# Antibody variants against a TfoX N-terminal domain-containing protein

The target is a TfoX N-terminal domain-containing protein from Bacteroidota.

Target sequence: MTPAELYFTTLIELIPDAQPGKMFGALCMKMPNGKSGAMFWKDHLVVRLQGKEMEMALALSGARIFEPMEGRPMNGWVQVPFAHKNKWMAFAKQSAATAALLEKKPAKKKK

Starting antibody Fv, with each chain numbered sequentially: VH: QVQLVQSGAEVKKPGASVKVSCKAFGYISEFDAIHWVRQAPGQGLEWVGWINPHFDITRYAQKFQGRVTMTRDTSISTAYMELSRLRSDDTAVYYCARMPSPLFPGKNNYWGQGTMVTVSS VL: DIQMTQSPSSVSASVGDRVTIACQASQSVSNYLNWYQQRPGKAPQLLIYKASNLQSGVPSRFSGSGSGTDFTLTINSLQPEDFATYYCQQVYSQTRTFGGGTKLEIK

All structures and binding outcomes here are computed predictions, not laboratory measurements.

## 1. Heavy R59N

Q: Does heavy R59N affect how the antibody binds the target?

A: It seems to: predicted binding weakens sharply, so the starting design remains the running best. Heavy Arg59, in CDR-H2, hydrogen-bonds to the backbone of target Leu14. Asparagine may be too short to reach it, but the variant cannot be placed reliably on the target, so its contacts are unknown.

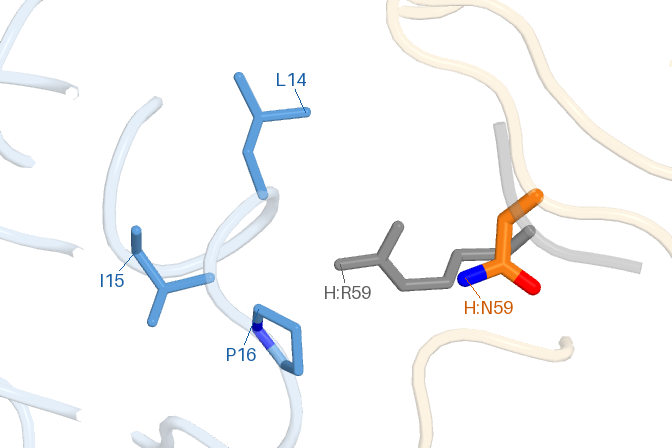
Heavy R59N beside target Leu14, Ile15 and Pro16, with the old side chain gray, the new one orange and target residues blue. Here and below, any dashes link polar atoms that lie close in one sampled model; the text follows the consensus of the predictions, so the two can differ.

## 2. Heavy R59Y

Q: Does the heavy R59Y variant bind less or more avidly than the running best?

A: About equally avidly, by prediction, and heavy Arg59 stays. Like arginine, tyrosine hydrogen-bonds to the backbone of target Leu14. Together with the asparagine result, this suggests that the position needs a donor with enough reach, whether charged or not.

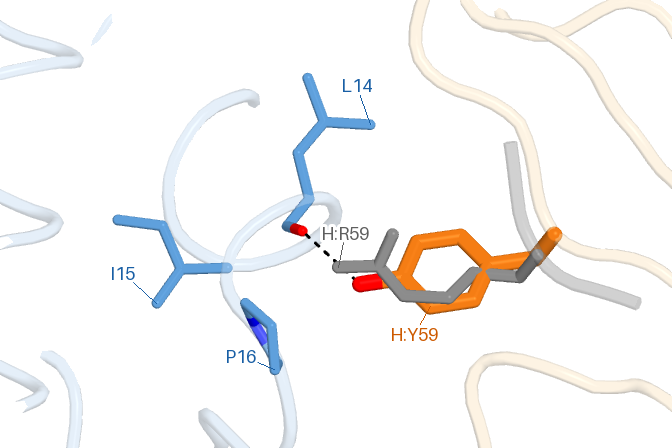
Heavy R59Y beside target Leu14, Ile15 and Pro16.

## 3. Heavy F104V

Q: Is heavy F104V likely to help or harm binding?

A: It is predicted to help, and the variant becomes the running best. In CDR-H3, heavy Phe104 rests against target Met1, Leu6 and Thr9, whereas valine touches only Met1. A smaller hydrophobic side chain may sit more easily beside this helix, though the contacts alone do not explain the gain.

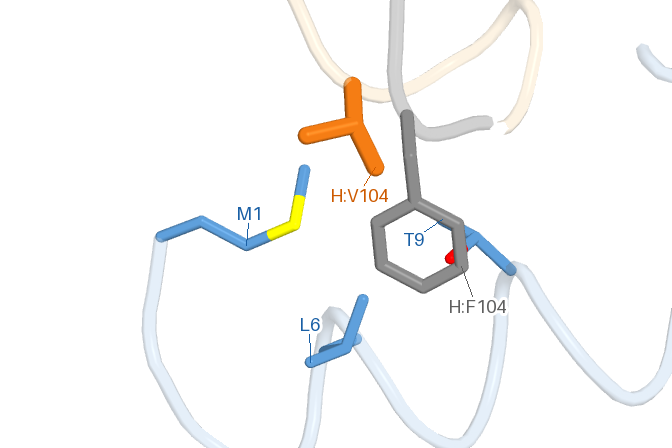
Heavy F104V with target Met1, Leu6 and Thr9, the old binder laid onto the new pose.

## 4. Light Q94I

Q: How does the light Q94I variant stack up against the running best?

A: Far behind it in predicted binding, so it is set aside. Light Gln94, in CDR-L3, lies against target Glu13 and hydrogen-bonds to the backbone of Ile12, Glu13 and Ile15, where a helix gives way to a loop. Isoleucine has no polar side-chain group and only grazes Glu13. Heavy Phe55 gains contact with target Leu11, apparently too little to offset the lost hydrogen bonds.

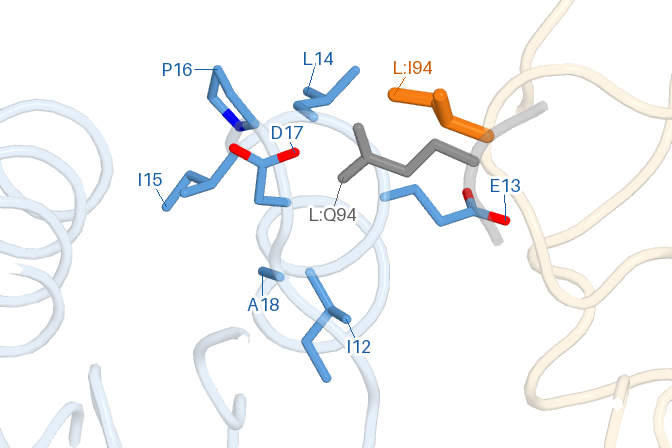
Light Q94I beside target Ile12 through Ala18.

## 5. Light Y92F/R96K

Q: Describe how the light Y92F/R96K variant binds compared with the running best.

A: It is predicted to bind more tightly, and both CDR-L3 substitutions are carried forward. Light Tyr92 contacts target Gln19, while phenylalanine, lacking the hydroxyl, also meets Pro20. Light Lys96 keeps the salt bridge that arginine makes with target Glu13. Better ring packing or a better-fitting cation could be responsible, but the substitutions arrive together, so neither can take the credit.

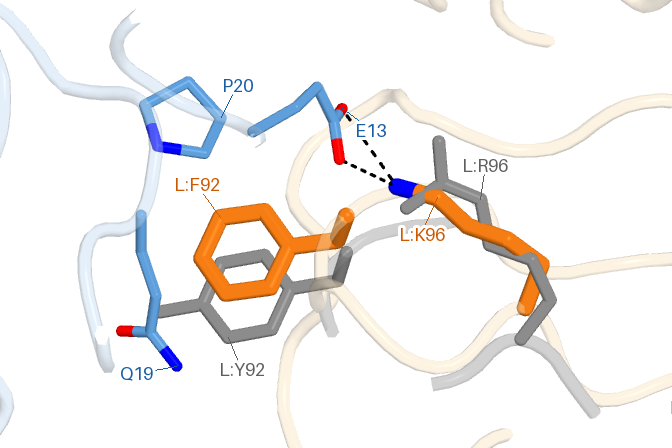
Light Y92F/R96K with target Glu13, Gln19 and Pro20.

## 6. Light Q94M

Q: Tell me whether light Q94M affects binding.

A: It seems to: modelled binding falls steeply, and light Gln94 stays. Methionine leans on target Leu14 and Pro16 but makes none of glutamine's backbone hydrogen bonds. Target Glu13 gains a hydrogen bond from heavy Ser101 while losing its salt bridge to light Lys96 and its contact with heavy Trp50. Nonpolar packing appears to be a poor replacement for the amide.

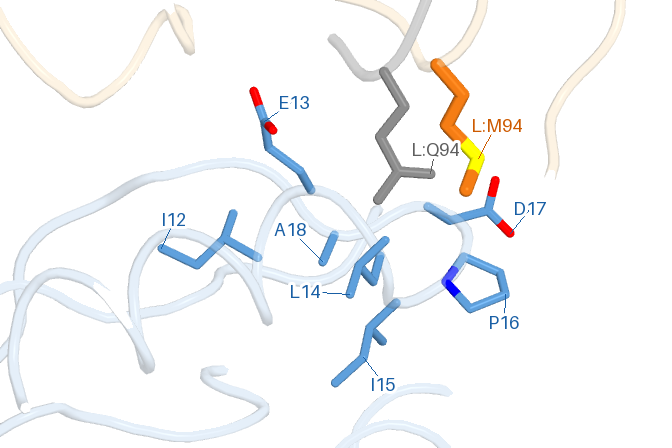
Light Q94M beside target Ile12 through Ala18.

## 7. Light K96N

Q: Would the light K96N variant bind less or more avidly than the running best?

A: Less avidly, as computed, so light Lys96 is kept. Short, neutral asparagine gives up the salt bridge to target Glu13 and finds no stable partner on the target. Heavy Ser101 hydrogen-bonds to Glu13 instead, but heavy Trp50, heavy Val104 and light Phe92 lose touch with target Glu13, Met1 and Pro20, respectively. The charge pair probably contributes more than the serine can restore.

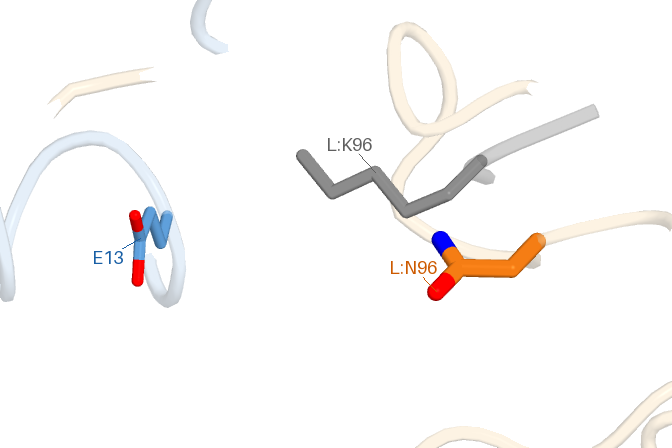
Light K96N with target Glu13.

## 8. Light Q94Y

Q: Is light Q94Y likely to be beneficial or harmful to binding?

A: Very harmful, according to the prediction, and the running best is unchanged. The variant has no dependable modelled position on the target, so its contacts cannot be read. Tyrosine can hydrogen-bond, but its rigid ring plausibly cannot fit where light Gln94 meets the backbone of target Ile12, Glu13 and Ile15.

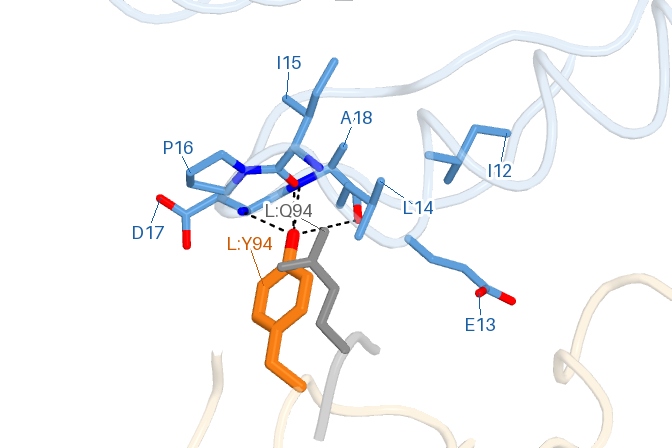
Light Q94Y beside target Ile12 through Ala18.

## 9. Light Q94W

Q: Where does the light Q94W variant stand against the running best?

A: Its predicted binding is far behind, and it is dropped. Again the complex is too uncertain to interpret. Tryptophan carries a donor on a ring system larger than tyrosine's, and is probably too bulky to reproduce glutamine's bonds to the target backbone.

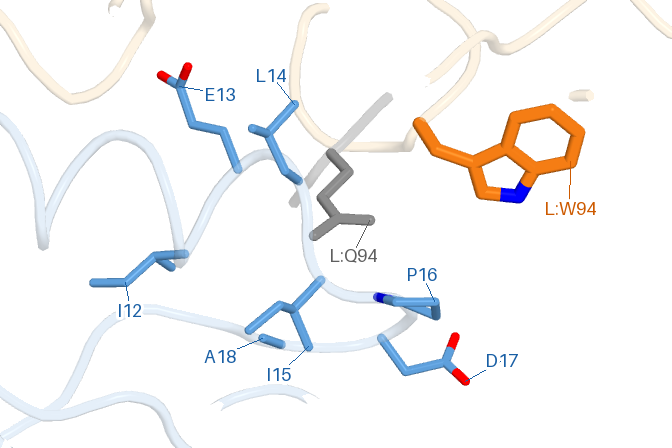
Light Q94W beside target Ile12 through Ala18.

## 10. Heavy F31H

Q: Describe the binding of the heavy F31H variant relative to the running best.

A: It is modelled as binding more tightly and becomes the running best. Heavy Phe31, in CDR-H1, sits against Leu6, Tyr7 and Thr10 on a target helix. Histidine keeps the packing with Leu6 and Tyr7 and forms a hydrogen bond to Thr10, while neighbouring heavy Glu30 gains contact with target Tyr7. A polar ring seems to suit this patch, where a threonine hydroxyl lies amid hydrophobic surface.

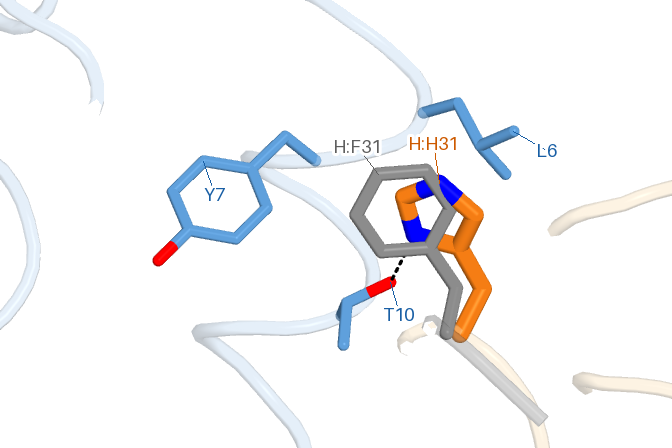
Heavy F31H with target Leu6, Tyr7 and Thr10.

## 11. Light F92L/Q94N

Q: Does light F92L/Q94N make a difference to binding?

A: It appears to: predicted binding weakens, and neither substitution is kept. Light Leu92 contacts target Gln19 and Pro20, as phenylalanine does. Light Asn94, a methylene shorter than glutamine, keeps the backbone bond to target Glu13 but trades those to Ile12 and Ile15 for Asp17. Heavy Leu103 also loses target Ile12. The shifted amide is a plausible cause, although this variant cannot separate it from the leucine.

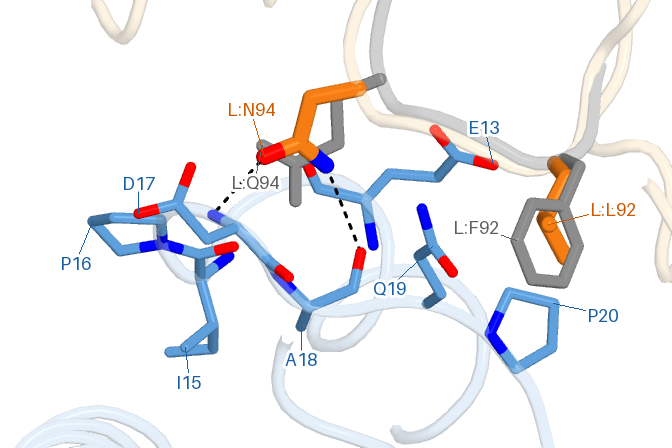
Light F92L/Q94N with target Glu13 and Ile15 through Pro20.

## 12. Heavy F55L

Q: Can you say whether the heavy F55L variant binds less or more avidly than the running best?

A: Much less avidly in the prediction, so heavy Phe55 stays. This CDR-H2 ring spans target Tyr7, Leu14 and Met89, a hydrophobic patch formed by helical residues. Leucine loses Tyr7 and only brushes Leu14 and Met89. Since both side chains are hydrophobic, the ring's breadth and reach are probably what matter.

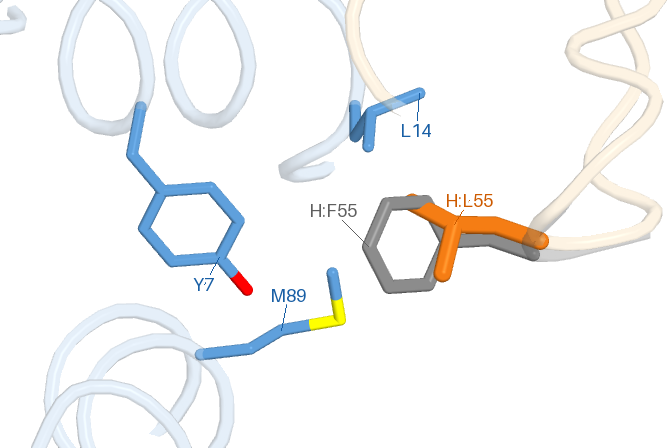
Heavy F55L with target Tyr7, Leu14 and Met89.

## 13. Light Q94F

Q: Should light Q94F be expected to help or harm binding?

A: It is expected to harm it greatly and is not adopted. Phenylalanine loses glutamine's backbone hydrogen bonds and merely skims target Asp17. Contacts rearrange around target Glu13, which gains heavy Ser101 and Leu103 as partners but loses heavy Trp50 and Pro102. A nonpolar ring seems a poor match for exposed backbone.

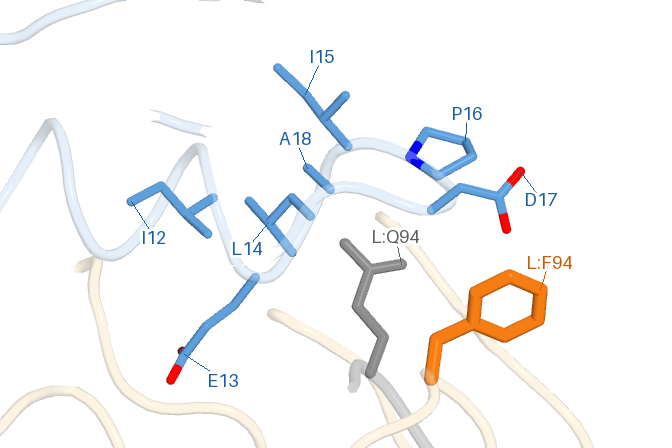
Light Q94F beside target Ile12 through Ala18.

## 14. Light K96N with heavy His31

Q: How does light K96N stack up against the running best, which now carries heavy His31?

A: Far behind on computed binding, and light Lys96 remains. The salt bridge to target Glu13 disappears, asparagine makes no lasting target contact, and heavy Ser101 again bonds to Glu13. The repeat supports a role for the positive charge, though the contacts do not explain why the penalty is larger here.

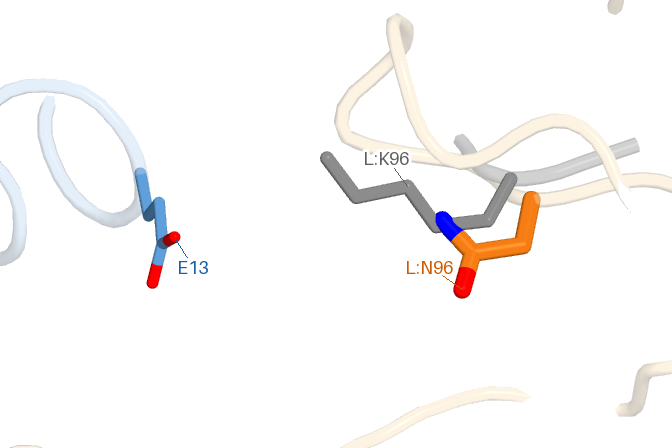
Light K96N with target Glu13.

## 15. Light Q94D

Q: Describe how the light Q94D variant compares with the running best.

A: It is predicted to bind far more weakly and is set aside. In place of glutamine's contacts, aspartate touches target Pro16 and hydrogen-bonds to the backbone of Asp17, close to that residue's own negative charge. Light Phe92 gains a backbone hydrogen bond with target Gln19 but loses Pro20, and the salt bridge from light Lys96 to target Glu13 breaks. Repulsion probably compounds the loss of the original bonds.

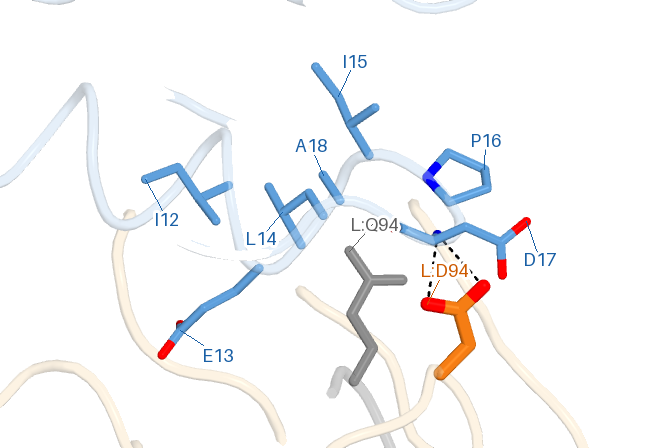
Light Q94D beside target Ile12 through Ala18.

## 16. Light Q94K

Q: Tell me whether light Q94K changes binding.

A: It seems to: modelled binding weakens, so light Gln94 is retained. Lysine bonds to the backbone of target Ile12 and Ala18, giving up Glu13 and Ile15. Heavy Trp50, heavy Val104 and light Phe92 also part from target Glu13, Met1 and Pro20, respectively. A flexible donor can evidently still engage the backbone, which may be why lysine costs less than the nonpolar replacements.

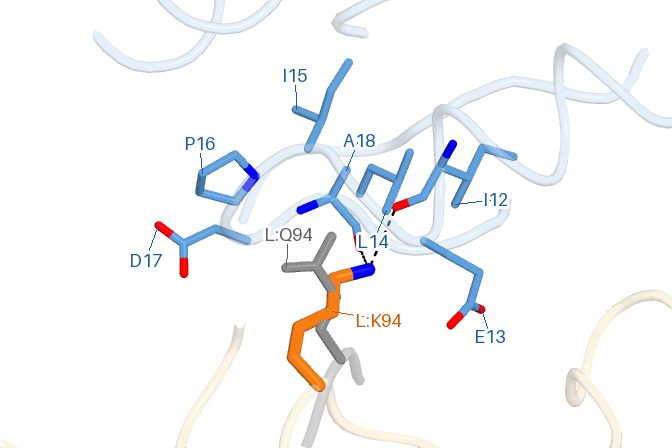
Light Q94K beside target Ile12 through Ala18.

## What the target wants from a binder

The best design overall is variant 10, which carries heavy F31H/F104V and light Y92F/R96K. It is predicted to bind far better than the starting design, and its interface is modelled with confidence.

Final sequence: VH: QVQLVQSGAEVKKPGASVKVSCKAFGYISEHDAIHWVRQAPGQGLEWVGWINPHFDITRYAQKFQGRVTMTRDTSISTAYMELSRLRSDDTAVYYCARMPSPLVPGKNNYWGQGTMVTVSS VL: DIQMTQSPSSVSASVGDRVTIACQASQSVSNYLNWYQQRPGKAPQLLIYKASNLQSGVPSRFSGSGSGTDFTLTINSLQPEDFATYYCQQVFSQTKTFGGGTKLEIK

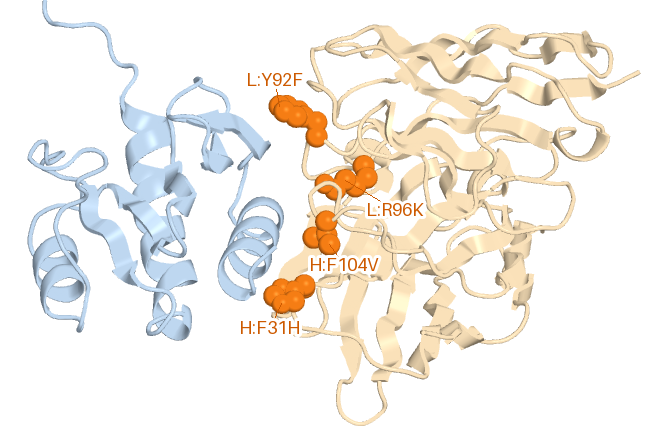
The whole final complex, with the target pale blue, the binder pale orange and side chains that differ from the start as orange spheres.

The predictions favor precise polar contacts around target Glu13. Light position 94 does best with glutamine, which bonds to the backbone of target Ile12, Glu13 and Ile15. Light position 96 calls for a positive charge, with either lysine or arginine forming the salt bridge to Glu13.

Along the helical surface, they favor an aromatic ring at heavy 55 across target Tyr7, Leu14 and Met89, histidine at heavy 31 beside target Thr10, and compact valine over phenylalanine at heavy 104. Heavy 59 accepts arginine or tyrosine, both long enough to reach the backbone of target Leu14.

Light Phe92 covers target Gln19 and Pro20, though its predicted benefit is seen only alongside light R96K. Heavy Trp50, Asn52 and Ile57 surround target Leu14, and heavy Leu103 and light Tyr32 meet target Pro20, but no variant tests these positions.

The predictions disfavor nonpolar, aromatic or acidic side chains at light 94, and lysine there to a lesser degree. They also argue against leucine at heavy 55 and short, neutral asparagine at heavy 59 or light 96.